The target is the dimerisation domain of a pyridine nucleotide-disulphide oxidoreductase from Actinomycetes. The site centres on a helix and the loop that follows it, flanked by a second helical stretch and neighbouring loops.

Target sequence: MFTTPELGRVGLSETEALHAGYGIRIATMPVSAIPRARTVGQLDGAWKAVVERGTDRILGAALHGRGSSEVIAVIHMAMLGDVPYQQLRDAVITHPTMAEGLQLLFSDAFLAP

The binder is an antibody Fv, numbered sequentially along each chain.

Starting sequences: VH: QVQLVQSGAEVKKPGSSVKVSCKASGGSIRFQFLSWVRQAPGQGLEWMGWILPLLGITNYAQKFQGRVIITADESSNTAYMELNSLKSEDTAVYYCAKITFIEDPDRPGYITRFLGIWGQGTMVTVSS VL: DIVLTQTPLSLPVSLGDQASISCRSSQSLVRFDGNTDLHWYLQKPGQSPKLLIYKVSNRFSGVPDRFSGSGSGTDFTLKISRVEAEDLGVYFCSQVRMLLRYTFGAGTKLELK

Structure prediction before any mutation:
Amino acid sequence: MFTTPELGRVGLSETEALHAGYGIRIATMPVSAIPRARTVGQLDGAWKAVVERGTDRILGAALHGRGSSEVIAVIHMAMLGDVPYQQLRDAVITHPTMAEGLQLLFSDAFLAP
Amino acid sequence: QVQLVQSGAEVKKPGSSVKVSCKASGGSIRFQFLSWVRQAPGQGLEWMGWILPLLGITNYAQKFQGRVIITADESSNTAYMELNSLKSEDTAVYYCAKITFIEDPDRPGYITRFLGIWGQGTMVTVSS
Amino acid sequence: DIVLTQTPLSLPVSLGDQASISCRSSQSLVRFDGNTDLHWYLQKPGQSPKLLIYKVSNRFSGVPDRFSGSGSGTDFTLKISRVEAEDLGVYFCSQVRMLLRYTFGAGTKLELK
């Protein structure tokens, strides 16, 4: 028997944001894209975030994978402060895998135009 | 419950700087938005800025941009506000305050944001 | 930044009077998420401000039911149905619509005639 990956969620889903009338951008990244996650063999899961066009603030996130509850707490704090995604992407966080993941999630590679 | 205790009163000359401390107990400052608000004698409240130590980010009121520096030291669980190039109109009580967040349990995402926990205030007097 | 205009600035009363304080905002205080973080604080002499009413109309823990708040958008009112001696002091409205950037009204001093 094996456990399912952690799930953390905060704010609006893509569907909820669209129904509320927001212009949005979607970031979607598999956990396997994070180099340190590959090094430790924790490849299951995906991270998704909803960003509002114009303000660049984060409207919501859903994270599946190891350590997702801790990353969700960081995203939640950024959302509470209306912090634009760029400040979270570029933040210096002492947890290296988390910093890598957030940098990648909000990069041009995973945040759709 | 977090409690905030500030450093003692200070008397300063114009042109100098002041650094007021705000020591937290009952919880870590790492995940807290810690604000500074001042009140000149007989006047209203002025928000100066906040720090979120978790992300190492600050936000300053435009009036104080370039003169105020808000920092935090997680090892001592203490936030600091430094105000430079002091003038007589900077004479005020300086408060630190924690931003409190309450989410309605029946409406997820419906969050109240207010200054819920205040330090006792630090009087800073600027006179020649 | 958002300007809050309180009226009156001084409100002389007799004990037992009803008191009413207005706070008008230079722009709508409704956030993108539907929240209206318009709050009322009471400051007694020599004390730090204490939260009284949050989110327009909600009494904070321990606040008597003689206090009520109302309003929407740009116009807000705090009422005291029957002033008691402990209610004397300075009342401030505050807003925090975005980026946790607070502004305050100038204050209303509730004092005996």

All structures and outcomes here come from computation, not from experiment. Each mutant is compared with the parent sequence, meaning the best design so far.

## Mutant 1: heavy Leu54Tyr

Q: Heavy Leu54, in CDR-H2, rests against Val74 and Met77 on the target's central helix. Is predicted binding better after Leu54Tyr, or not?

A: Not. It is far worse, and the model cannot place the mutant reliably. The tyrosine ring is probably too bulky for this spot.

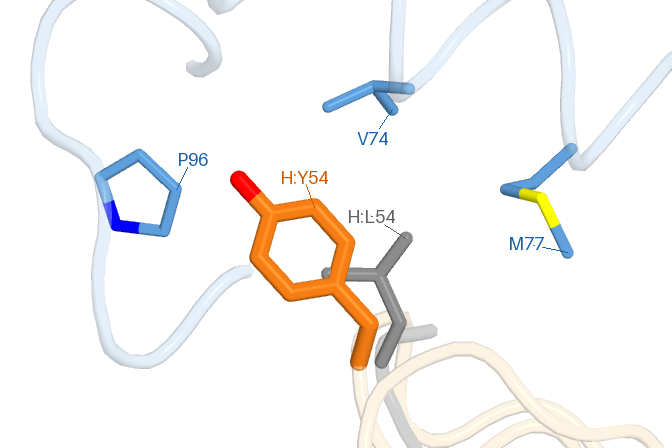
Heavy Leu54Tyr with target Val74, Met77 and Pro96; in close-ups the old side chain is gray, the new one orange and target residues blue. These views use one predicted model apiece and draw its polar contacts as dashes; the discussion ignores those that don't recur across predictions.

## Mutant 2: heavy Phe33Tyr

Q: Heavy Phe33, in CDR-H1, lies against target Met77 and Gly81. True or false: the Phe33Tyr mutant is predicted to bind less tightly than the parent sequence.

A: False; it is predicted to bind more tightly and becomes the parent sequence. Tyrosine keeps both contacts and adds hydrogen bonds to the backbone of the same residues. Its hydroxyl likely satisfies carbonyls left exposed at the end of the helix.

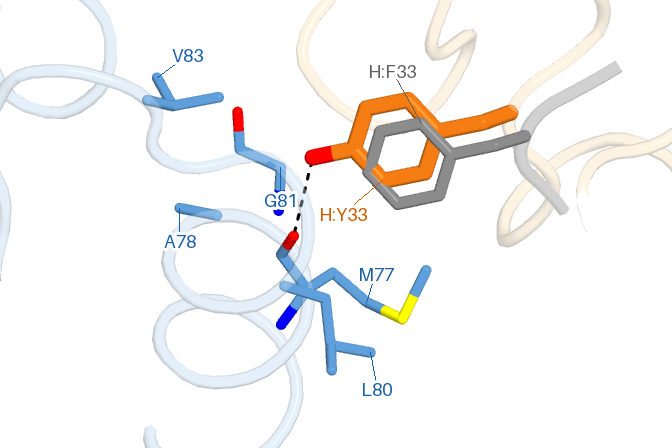
Heavy Phe33Tyr with target Met77, Ala78, Leu80, Gly81 and Val83.

## Mutant 3: light Phe32Lys

Q: Light Phe32, in CDR-L1, touches target Arg57 and Asp82, and its backbone hydrogen-bonds to Tyr22. Would swapping the parent sequence for the Phe32Lys mutant improve our modelled hit?

A: Yes, an improvement, and it is carried forward. Lysine hydrogen-bonds to the backbone of target Gly21 and leans on Tyr22. Elsewhere, heavy Glu103 gains a hydrogen bond to target His76 and contacts with His76 and Leu80. A flexible, charged side chain may suit this polar edge, though the gain could be partly indirect.

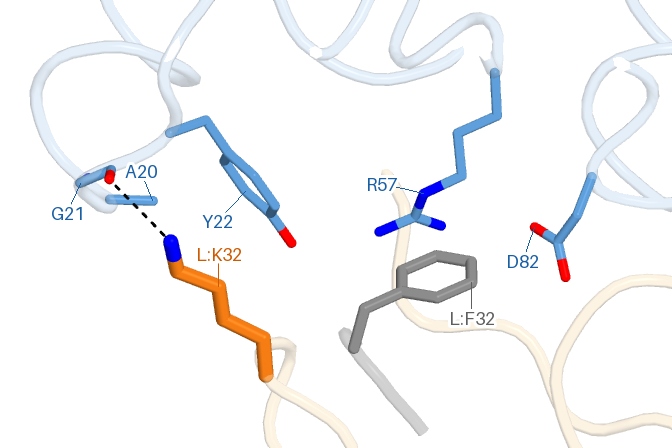
Light Phe32Lys with target Ala20, Gly21, Tyr22, Arg57 and Asp82.

## Mutant 4: heavy Leu54Trp

Q: Heavy Leu54 still meets target Val74 and Met77. Is the Leu54Trp mutant expected to bind worse?

A: Yes, far worse. Tryptophan keeps both contacts and reaches target Ala73. Despite a few new contacts elsewhere, heavy Phe31 loses target Met77, and heavy Leu55 loses Leu88 and Ala91. Together with the tyrosine result, this suggests that a large ring here crowds its neighbours out of place.

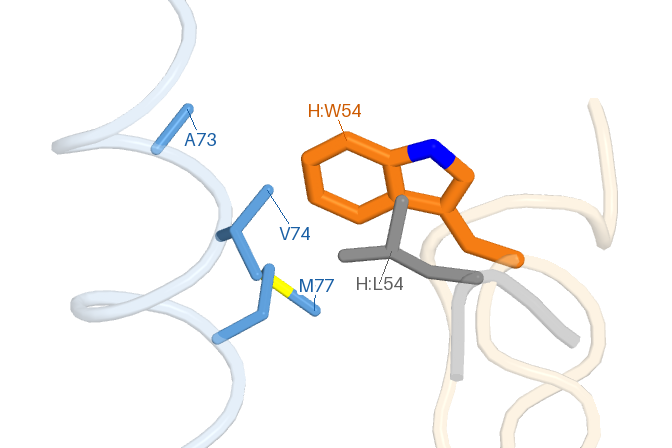
Heavy Leu54Trp with target Ala73, Val74 and Met77.

## Mutant 5: heavy Arg30Thr

Q: Heavy Arg30, in CDR-H1, only grazes target Ile93 and Thr94. Is predicted binding better after Arg30Thr, or not?

A: Not better; essentially unchanged, so the parent sequence stays. Threonine makes no lasting contact with the target, and the arginine apparently contributes little.

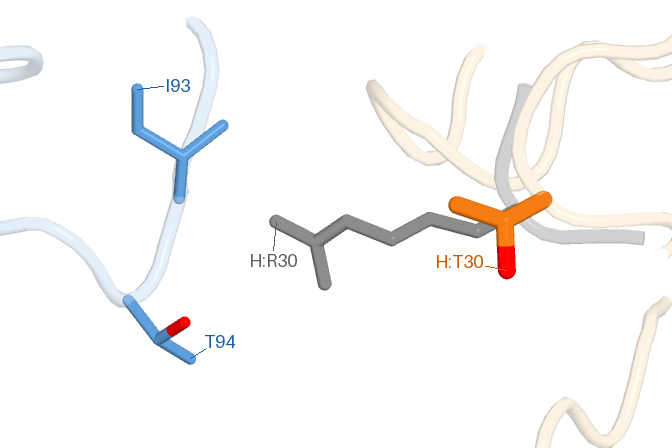
Heavy Arg30Thr with target Ile93 and Thr94.

## Mutant 6: light Leu99Phe

Q: Light Leu99, in CDR-L3, touches target Asp82 and hydrogen-bonds to it through its own backbone. True or false: the Leu99Phe mutant is predicted to bind less tightly than the parent sequence.

A: False; predicted binding is roughly equal, and the replacement is not kept. Phenylalanine gives up Asp82 to lie against target Val83 and Pro84, a trade that seems to balance out.

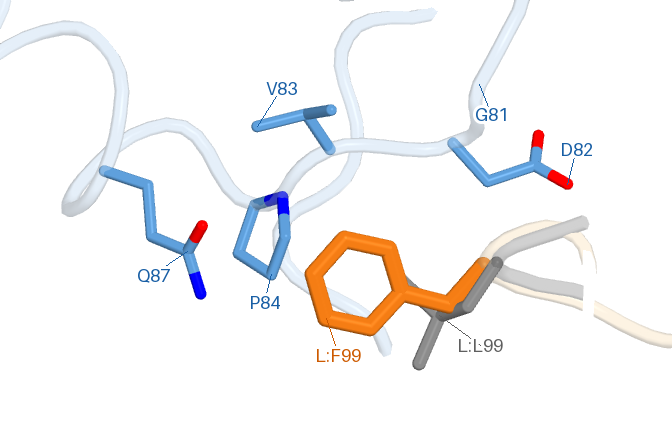
Light Leu99Phe with target Gly81, Asp82, Val83, Pro84 and Gln87.

## Mutant 7: heavy Leu55Glu

Q: Heavy Leu55, in CDR-H2, nestles among target Leu88, Ala91 and Ile93. Would swapping the parent sequence for the Leu55Glu mutant improve our modelled hit?

A: No, a large setback, with no trustworthy binding arrangement. Burying a carboxylate among nonpolar side chains is costly, which probably compounds the loss of leucine's fit.

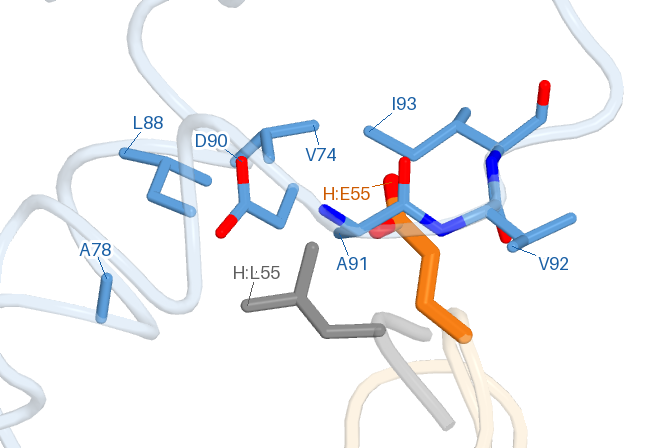
Heavy Leu55Glu, laid onto the parent's pose, with target Val74, Ala78, Leu88, Asp90, Ala91, Val92 and Ile93.

## Mutant 8: heavy Leu52Asp

Q: Heavy Leu52, in CDR-H2, presses on target Met77. Is the Leu52Asp mutant expected to bind worse?

A: Yes, far worse. Aspartate still touches Met77, but the surrounding contacts rearrange. A few form, while heavy Phe31 loses target Met77, heavy Ile57 loses Val83, and light Leu99 loses its hydrogen bond to Asp82. A charge beside the methionine likely unsettles this hydrophobic cluster.

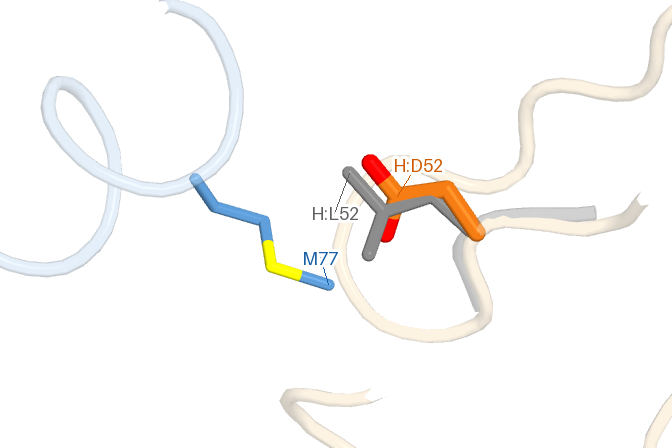
Heavy Leu52Asp with target Met77.

## Mutant 9: heavy Arg113Tyr

Q: Heavy Arg113, in CDR-H3, hydrogen-bonds to the backbone of target Leu80 and forms a salt bridge with Asp82. Is predicted binding better after Arg113Tyr, or not?

A: Not. It is far worse, and no dependable complex emerges. Tyrosine cannot supply the salt bridge, so the replacement probably removes a polar anchor.

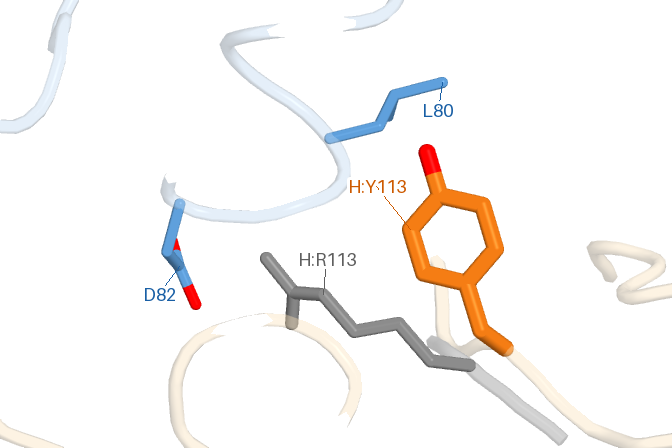
Heavy Arg113Tyr, laid onto the parent's pose, with target Leu80 and Asp82.

## Mutant 10: light Leu99Arg

Q: Light Leu99 retains its contact and backbone hydrogen bond with target Asp82. True or false: the Leu99Arg mutant is predicted to bind less tightly than the parent sequence.

A: False; it is predicted to bind more tightly and becomes the parent sequence. Arginine preserves both interactions, touches target Pro84 and hydrogen-bonds to the backbone of Thr55. Its long, polar-tipped side chain seems to succeed by adding contacts where phenylalanine only exchanges them.

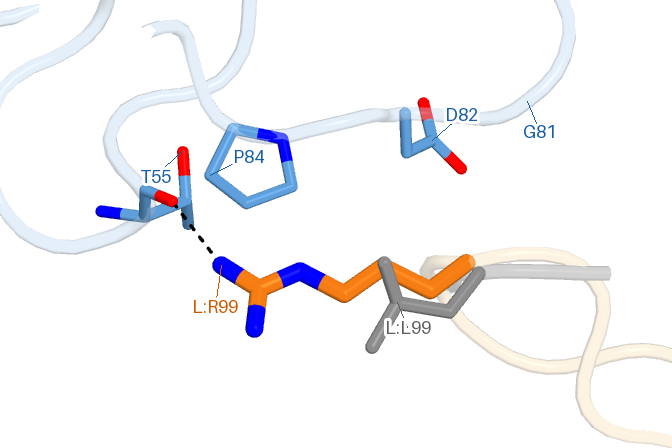
Light Leu99Arg with target Thr55, Gly81, Asp82 and Pro84.

## Mutant 11: heavy Leu52Arg

Q: Heavy Leu52 remains against target Met77. Would swapping the parent sequence for the Leu52Arg mutant improve our modelled hit?

A: No, a large setback. The antibody docks differently, with arginine hydrogen-bonding to the backbone of target Asp82. Both charges fare badly here, suggesting that Met77 needs a nonpolar partner at this position.

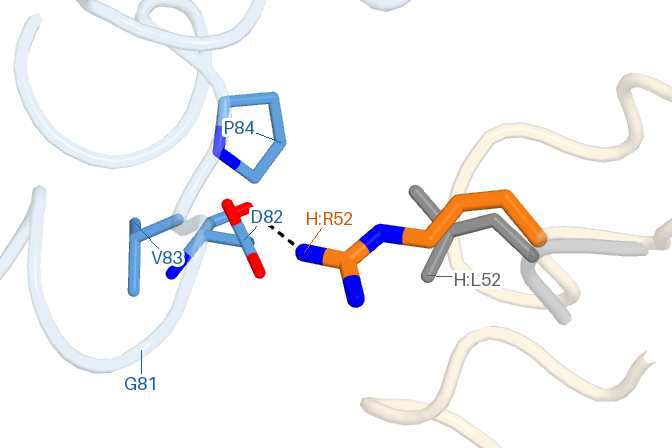
Heavy Leu52Arg, with the old binder laid onto the new pose, beside target Gly81, Asp82, Val83 and Pro84.

## Mutant 12: heavy Phe101Lys

Q: Heavy Phe101, in CDR-H3, sits against target Leu80. Is the Phe101Lys mutant expected to bind worse?

A: Yes, worse. Lysine still reaches Leu80, but the antibody shifts on the target. A slender, charged side chain probably covers the leucine less well than a ring does.

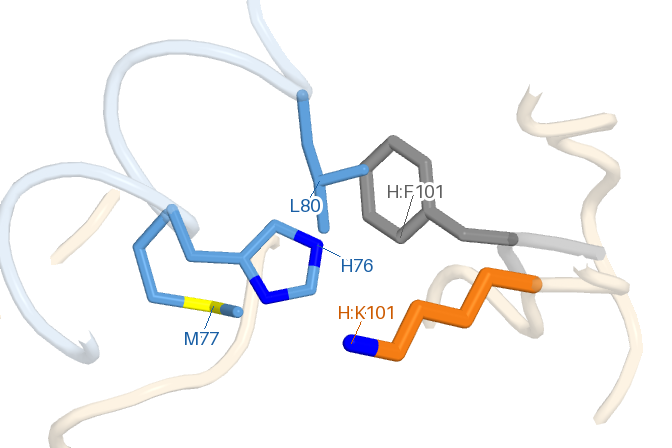
Heavy Phe101Lys with target His76, Met77 and Leu80.

## Mutant 13: heavy Ile57Leu

Q: Heavy Ile57, in CDR-H2, contacts target Val83. Is predicted binding better after Ile57Leu, or not?

A: Not better; about the same, so isoleucine stays. Leucine keeps Val83 and adds target Gln87, while heavy Arg113 comes near the like-charged target Arg57. Either aliphatic shape appears to serve.

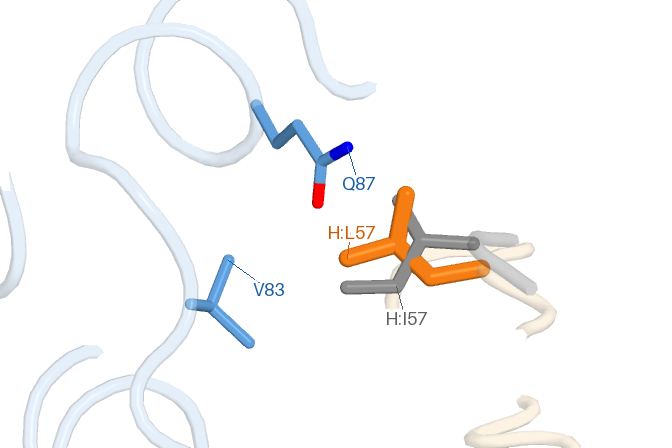
Heavy Ile57Leu with target Val83 and Gln87.

## Mutant 14: heavy Leu55Ala

Q: Heavy Leu55 still sits among target Leu88, Ala91 and Ile93. True or false: the Leu55Ala mutant is predicted to bind less tightly than the parent sequence.

A: True, it is predicted to bind far less tightly. Alanine merely brushes target Ala91, Val92 and Ile93. Heavy Glu103 also loses its hydrogen bond to target His76 and its contact with Leu80, and heavy Arg113 loses its salt bridge. Taken with the glutamate result, this implies the patch needs nonpolar bulk, as well as freedom from charge.

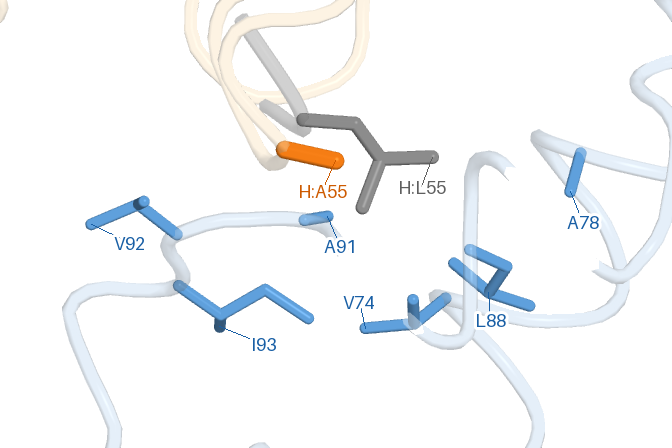
Heavy Leu55Ala with target Val74, Ala78, Leu88, Ala91, Val92 and Ile93.

## What the target wants

The best design is mutant 10, carrying heavy Phe33Tyr + light Phe32Lys + light Leu99Arg. It is predicted to bind far better than the starting antibody, with a confidently modelled interface in which light Lys32 forms a salt bridge with target Glu52.

Final sequences: VH: QVQLVQSGAEVKKPGSSVKVSCKASGGSIRFQYLSWVRQAPGQGLEWMGWILPLLGITNYAQKFQGRVIITADESSNTAYMELNSLKSEDTAVYYCAKITFIEDPDRPGYITRFLGIWGQGTMVTVSS VL: DIVLTQTPLSLPVSLGDQASISCRSSQSLVRKDGNTDLHWYLQKPGQSPKLLIYKVSNRFSGVPDRFSGSGSGTDFTLKISRVEAEDLGVYFCSQVRMRLRYTFGAGTKLELK

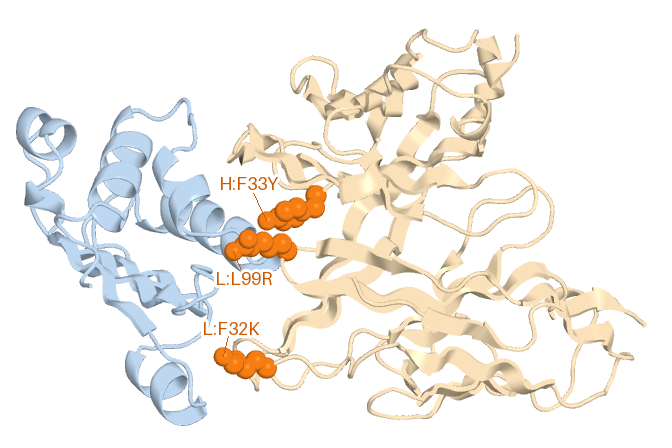
The final complex, with the target pale blue, the binder pale orange and side chains that differ from the start as orange spheres.

The predictions favor a closely fitted hydrophobic core: leucines at heavy 52 and 54 against target Met77 and Val74, leucine at heavy 55 against Leu88, Ala91 and Ile93, and phenylalanine at heavy 101 against Leu80. Around it they favor side chains that hydrogen-bond to the target's backbone: tyrosine at heavy 33, arginine at light 99, and arginine at heavy 113, which also pairs with Asp82. Lysine suits the polar edge at light 32, while heavy 30 and 57 tolerate the replacements tried.

They argue against charges at heavy 52, 55 or 101, large rings at heavy 54, shrinking heavy 55, and giving up heavy Arg113.